The target was the UPF0102 protein ACIAD1132, or possibly one domain of it: MPDMKPVQDIHAHHLGKWAENQALNILQANGFKLVIRNFHSRVGEIDLIVAKADELIFVEVKARTLGSYAAANEVLLVSQQRKIIKTAQYFLNRYPDYQQFYCRFDVICFDFPHKIAKTVQQDFSKLRYDQQWIENAFTL

The starting binder was a nanobody of 116 residues: EVQLVESGGGLVQAGGSLRLSCAASGSILGAQGMGWYRQAPGKQRVVVASILFFDVELYSNSVKGRFTISRDNAKNTVYLQMNSLKPEDTAVYYCWLRLAGSGMYWGQGTQVTVSS

Predicted starting complex, target first:
Amino acid sequence: MPDMKPVQDIHAHHLGKWAENQALNILQANGFKLVIRNFHSRVGEIDLIVAKADELIFVEVKARTLGSYAAANEVLLVSQQRKIIKTAQYFLNRYPDYQQFYCRFDVICFDFPHKIAKTVQQDFSKLRYDQQWIENAFTL
Amino acid sequence: EVQLVESGGGLVQAGGSLRLSCAASGSILGAQGMGWYRQAPGKQRVVVASILFFDVELYSNSVKGRFTISRDNAKNTVYLQMNSLKPEDTAVYYCWLRLAGSGMYWGQGTQVTVSS
């Protein structure tokens, strides 16, 4: 029997990549330009960093399916928020011209209320999902 | 509208210390960000130190370990403690402040000159 792990891992990767692309499209439709995507530090990662005028947003993208039993719009744990904040600090240290920007932390969530078929071809855009853009999502 | 007034600059020998102050005419409580830039003769303005979101502090590599940024919300003042000063620290130092719902504010600058 084929191992569910390889199929599930590929499906989860595709959903995550789709969600990041959808989030970027939403941000660009609102006038933001991509600064960098998948910015890594030794303590964490930021999915999208975007800017418009003098505003800079550090964006975490979440996508959930029914099998996860957790809504994508669930508030991030304090420990996860601190890792993202530390990674943003590394970004601003490397790119100091952004330090004067109006900086904030947003979450863009995609919740699929049904299990998604494990097929080779998935057009997630044609499935039903709830989309939410949560501005200033960090509660620290 | 908020006004920023820097003070504490002057002439100092290398290895010495200065403390810059940036007094704001209004409350700095809830500020989105604040910090210091400097501009040396013939050079572009560069970041020195900042207090940003969630009170994170950032320092340029050239000043890390020598300079300390701080604030006093009761006095609406931002400080830059500068220790172990070097001739390359010679510049005009500018304070900046970003308030929520307001624009960006800059001070007039204060001269720091470090002699060898």

Residues are numbered sequentially along each chain, not by an antibody scheme. All structures and outcomes came from computation, and none was measured in the laboratory.

The site had a hydrophobic part, where the binder's CDR2 met target Ile85, Ala88 and Leu92 on a helix, Phe58, Cys103 and Phe105 on strands, and Phe138 and Leu140 in a loop. In the more polar part, target Gln99, Gln100, Tyr102 and Asp54 faced residues from the CDRs and framework. Each trial changed the best binder so far, called the template.

Trial 1 combined Leu58→Ser in CDR2 with Arg98→Tyr in CDR3. Leu58 had packed against target Gln89, Leu92 and Gln99. Arg98 had formed a salt bridge to target Asp54, hydrogen-bonded to the Gln100 backbone and touched Tyr102. Predicted binding was greatly reduced, and no reliable pose emerged. Losing a nonpolar contact and a charge pair together was probably too costly.

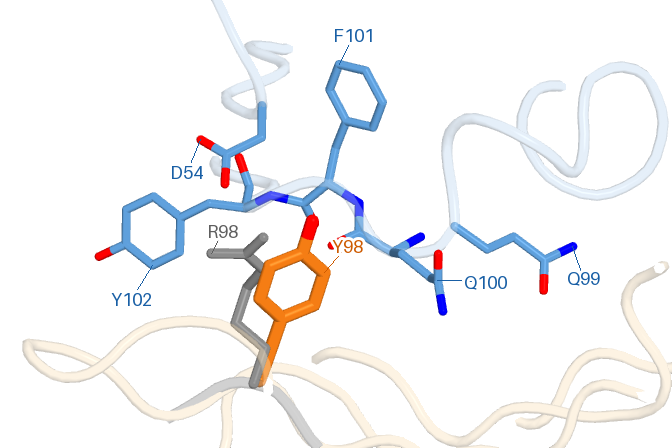
Arg98→Tyr, laid onto the template's pose near target Asp54, Gln100 and Tyr102, with the old side chain gray, the new one orange and target residues blue. Throughout, dashed lines are the polar contacts of just the one model drawn; some don't hold up in repeat predictions, and the text doesn't count them.

Trial 2 made Phe53→Ile and Phe54→Trp in CDR2. Phe53 had touched target Phe58, Ile85, Ala88, Leu92, Cys103 and Phe105, while Phe54 had touched Ile85, Phe105, Phe138 and Leu140. The variant underperformed badly in silico. Trp54 still packed on the hydrophobic patch, but Ile53 kept no stable contact, suggesting that a short, branched side chain could not replace the ring.

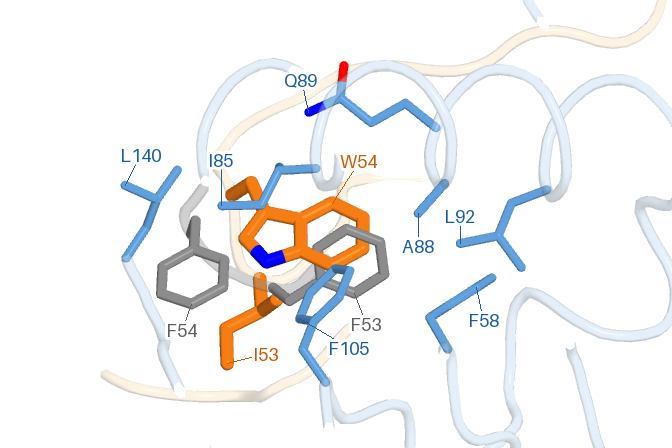
Phe53→Ile and Phe54→Trp beside target Ile85, Leu92, Phe105 and Leu140.

Trial 3 paired Trp96→Phe with Arg98→Ser in CDR3. Trp96 had rested on target Gln99 and Gln100, and Arg98 had paired with Asp54. Predicted binding fell. Phe96 kept only Gln100, and Ser98 merely grazed the target. The smaller ring, the lost salt bridge or both could have been responsible.

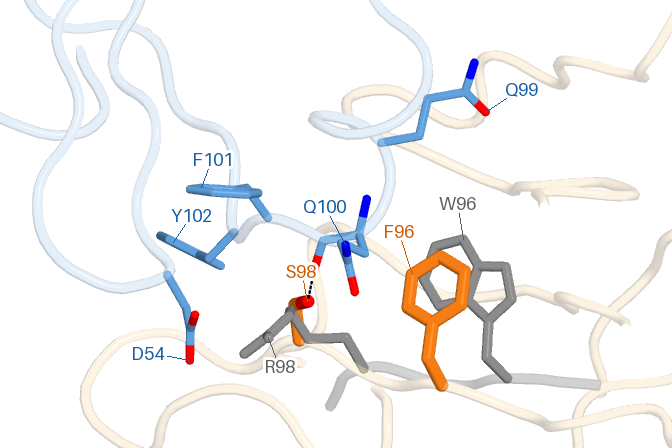
Trp96→Phe and Arg98→Ser near target Asp54, Gln99 and Gln100.

In trial 4, Ser50→Asp and Leu58→Gln altered two CDR2 residues that met target Gln99, the serine by a hydrogen bond and the leucine by packing. This design underperformed the template in silico. The pose shifted, Gln58 hydrogen-bonded to target Gln100, and Asp50 found no steady partner. The new bond apparently did not repay the lost contacts.

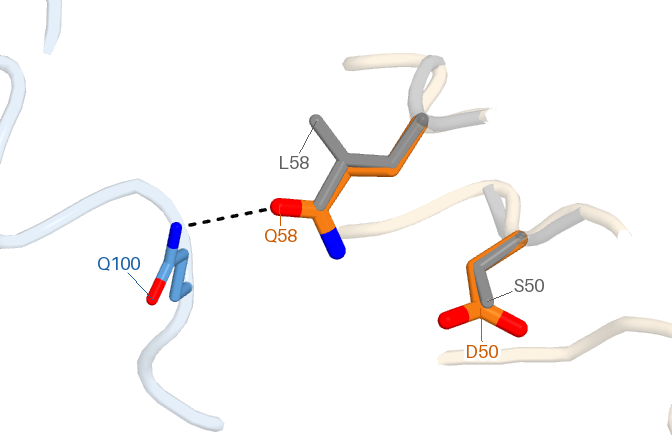
Ser50→Asp and Leu58→Gln with target Gln100, the old binder laid onto the new pose.

Trial 5 tested Phe53→Trp alone, enlarging the ring that lay against target Leu92, Cys103 and Phe105. Predicted binding was essentially unchanged, and the template stayed. Trp53 kept most of the old contacts, gave up target Phe58, reached Leu140 and Gln89, and made a backbone hydrogen bond with the latter. The patch seemed to accept a larger aromatic group without rewarding it.

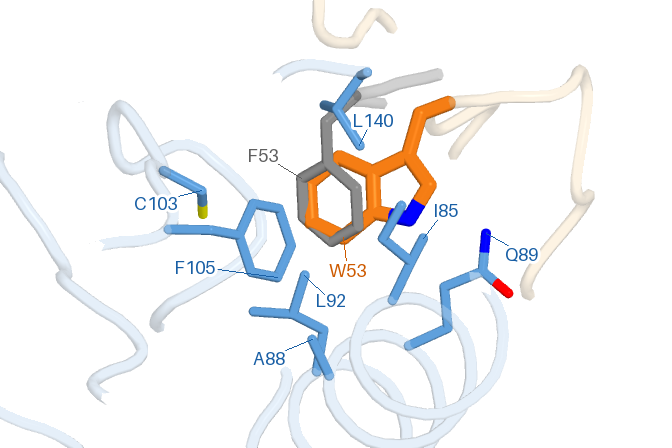
Phe53→Trp among target Ile85, Gln89, Leu92, Phe105 and Leu140.

Trial 6 joined Phe53→Ala, at the same hydrophobic patch, to Met104→Val in CDR3, where methionine had packed on target Gln100. Predicted binding dropped sharply. Val104 still touched Gln100, whereas Ala53 had no lasting contact, so the missing ring was the likelier cause.

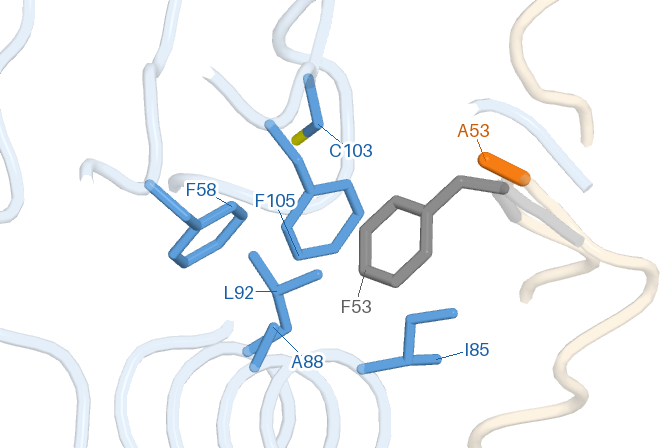
Phe53→Ala facing target Phe58, Leu92, Cys103 and Phe105.

Trial 7 made Tyr59→Ser at a CDR2 position that only brushed target Asn93. The variant matched the template in silico and was not adopted. Serine brushed Asn93 too, suggesting that this ring, at the rim of the site, had contributed little.

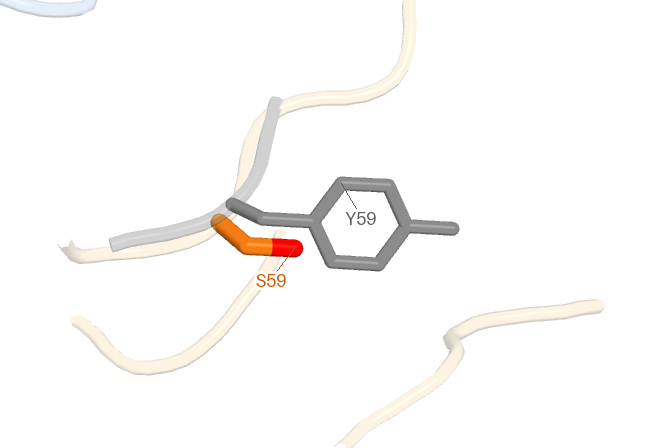
Tyr59→Ser, with no target residue near enough to be drawn.

Trial 8 combined Ser50→Ile and Trp96→Ser, replacing the hydroxyl bonded to target Gln99 and the ring lying on Gln99 and Gln100. The result was a large loss of predicted binding. The nanobody took a different pose, with Ile50 just reaching target Tyr102 and Ser96 making no steady contact. The original pair had probably helped to fix its orientation.

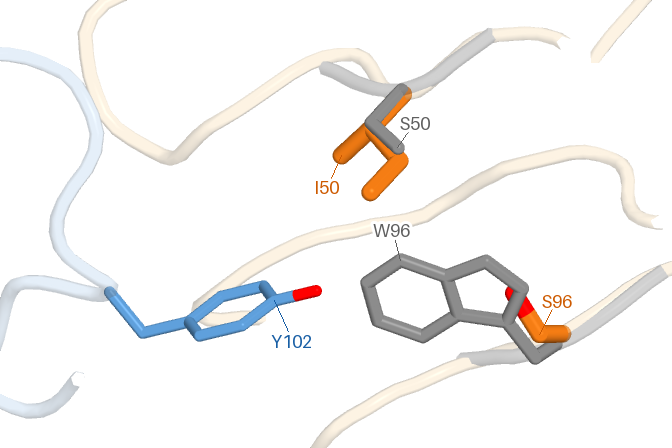
Ser50→Ile and Trp96→Ser with target Tyr102, the old binder laid onto the new pose.

In trial 9, Phe54→Ile replaced the ring against target Phe105, Phe138 and Leu140, and Arg98→Ile replaced the partner of target Asp54. The design fell far behind in silico and could not be placed with confidence. Isoleucine offered neither a flat aromatic face nor a positive charge, and either loss may have mattered.

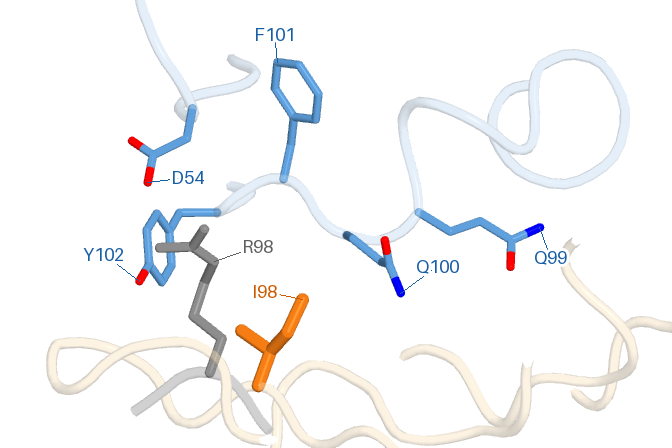
Arg98→Ile near target Asp54, Gln100 and Tyr102.

Trial 10 made Ser50→Gly and Phe53→Leu, at the hydrogen bond to target Gln99 and in the hydrophobic patch, respectively. Predicted binding was much reduced, again without a dependable pose. Glycine lacked the hydroxyl, and leucine may have filled the patch less well than a ring, but the effects could not be separated.

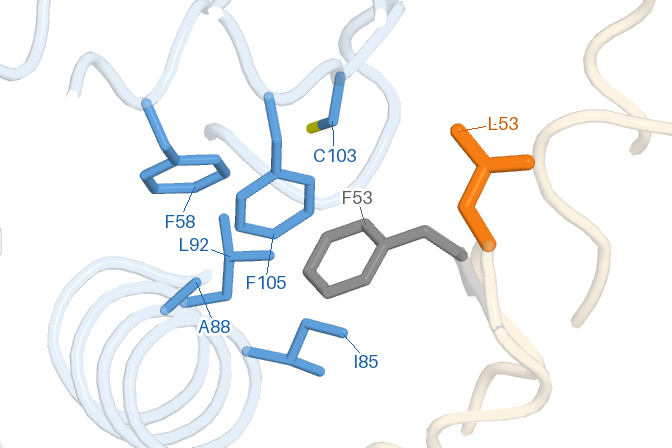
Phe53→Leu, laid onto the template's pose near target Phe58, Leu92 and Phe105.

Trial 11 brought together Leu52→His and Phe54→Tyr in CDR2. Leu52 had packed on target Gln99, and Phe54 on the hydrophobic patch. The pair underperformed by a wide margin in silico. His52 kept its packing and added a hydrogen bond to the Gln99 backbone, while Tyr54 lost only target Phe138. These contacts did not explain so large a fall, although burying polar groups may have carried a cost.

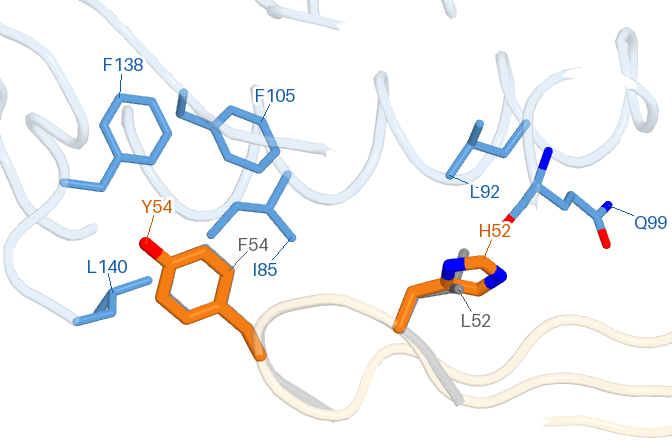
Leu52→His and Phe54→Tyr near target Gln99, Ile85, Phe105 and Leu140.

Trial 12 introduced Asp55→Gly at a CDR2 residue with no steady target contact. Predicted binding stayed about level, and the template was retained. Glycine made no steady contact either, so the acid appeared dispensable.

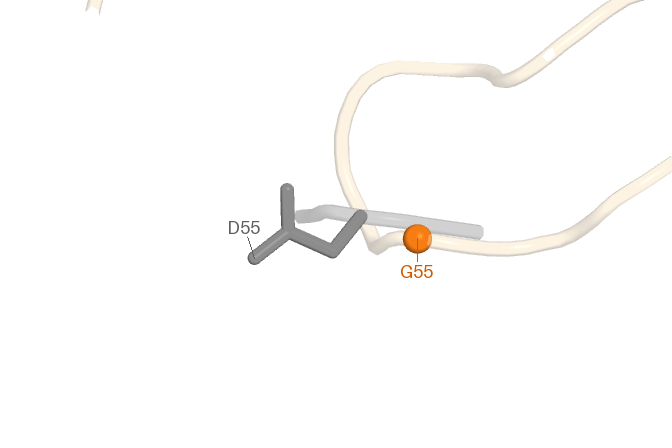
Asp55→Gly, with no target residue within drawing range.

Trial 13 made Gln32→His in CDR1, where glutamine had packed on target Tyr102. The variant outperformed the template in silico and replaced it. His32 touched the same tyrosine, so no new partner accounted for the gain. A flat, rigid imidazole may have suited that ring better than a flexible amide.

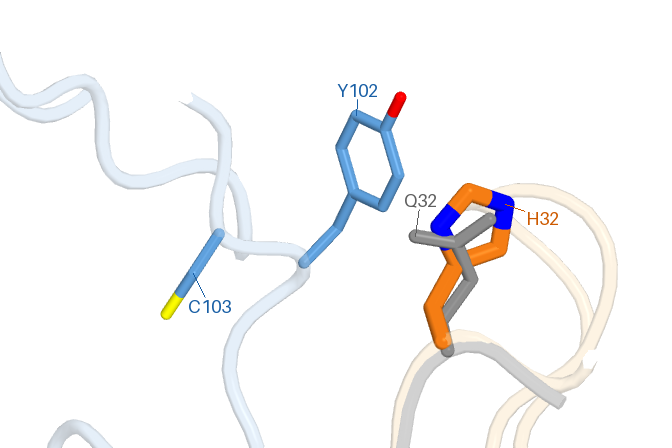
Gln32→His beside target Tyr102 and Cys103.

Trial 14 added Gly101→Pro in CDR3, where glycine had only skimmed target Tyr102. Predicted binding hardly moved, and the change was not kept. Pro101 packed on Tyr102 and the binder's His32 hydrogen-bonded to it, but the binder's Phe54 lost target Phe138. Gains and losses may have cancelled.

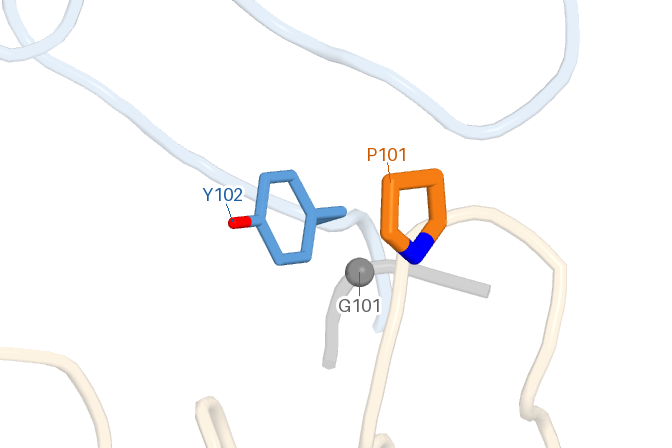
Gly101→Pro next to target Tyr102.

Trial 15 tested Leu52→Tyr alone, at the leucine packed against target Gln99. Predicted binding was severely reduced, and the model gave no trustworthy pose. Together with the histidine variant, this suggested that a rigid ring with a polar group fitted poorly here.

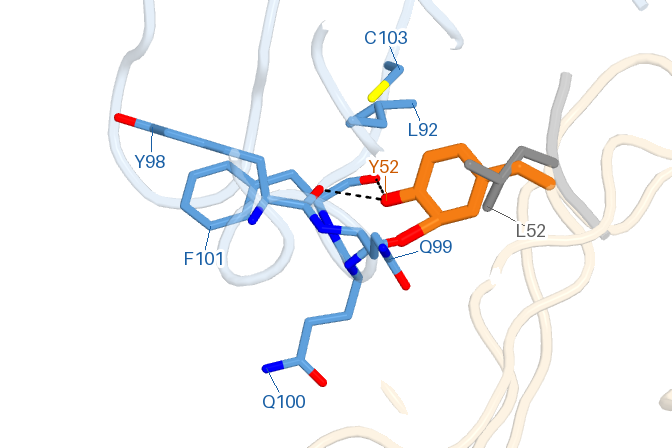
Leu52→Tyr near target Leu92, Gln99 and Cys103.

Trial 16 combined Ser102→Asp and Met104→Leu in CDR3. The serine had no steady target contact, and the methionine lay on target Gln100. Predicted binding improved, and both changes entered the template. Asp102 still lacked a steady partner and Leu104 kept Gln100, while the binder's Trp96 gained packing on target Gln99 and its Phe53 lost Ala88. CDR3 may have settled more favorably, but neither change could be credited alone.

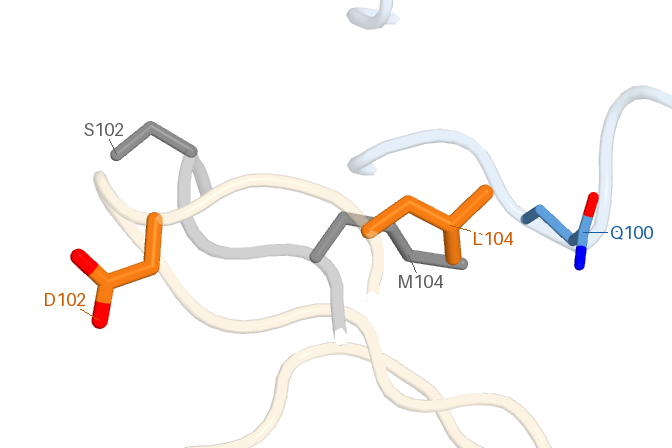
Ser102→Asp and Met104→Leu with target Gln100.

Trial 17 paired Phe53→Ser, in the hydrophobic patch, with Gly101→Pro, at a glycine that now had no steady contact. The variant underperformed in silico and was set aside. Pro101 again packed on target Tyr102, but Ser53 barely reached Leu140, and the binder's Phe54 lost target Ile85 and Phe105. Since the proline had been neutral earlier, the serine was the probable cause.

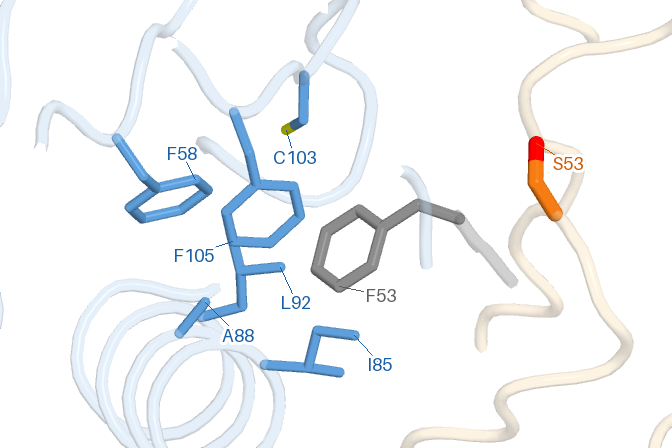
Phe53→Ser facing target Phe58, Ile85, Leu92 and Phe105.

The best design came from trial 16 and carried Gln32→His, Ser102→Asp and Met104→Leu. It far outperformed the starting nanobody in silico, with a confidently predicted interface. Its sequence was: EVQLVESGGGLVQAGGSLRLSCAASGSILGAHGMGWYRQAPGKQRVVVASILFFDVELYSNSVKGRFTISRDNAKNTVYLQMNSLKPEDTAVYYCWLRLAGDGLYWGQGTQVTVSS

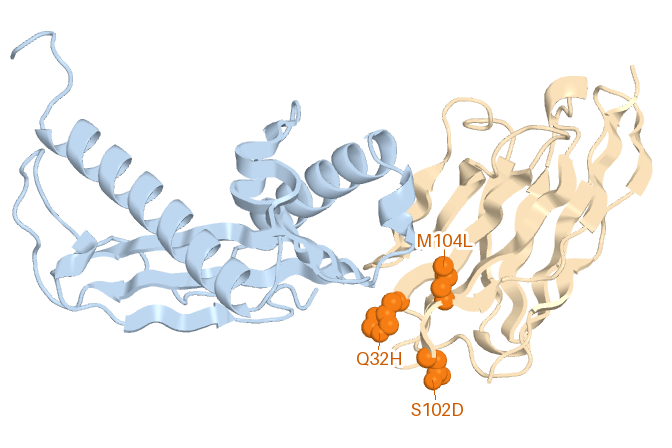
The final complex, with the target pale blue, the binder pale orange and the side chains that differ from the start as orange spheres.

Overall, the predictions favored two aromatic binder residues on the hydrophobic patch around target Ile85, Leu92 and Phe105. Position 53 accepted Phe or Trp, and every variant with a smaller, nonaromatic residue there lost ground. Position 54 did best as Phe, although its replacements were never tested alone. Around target Gln99 and Gln100, the favored binder kept a small hydrogen-bonding Ser50, aliphatic Leu52 and Leu58, and a broad Trp96, with positively charged Arg98 paired to target Asp54. Of these five, only Leu52 was changed in isolation.

The predicted gains came from His32 against target Tyr102 and from Asp102 and Leu104 together in the binder's CDR3, while binder positions 55, 59 and 101 tolerated the changes tried. The predictions argued against removing the ring at 53, placing a polar ring at 52, or giving up the salt bridge and the packing around the two target glutamines.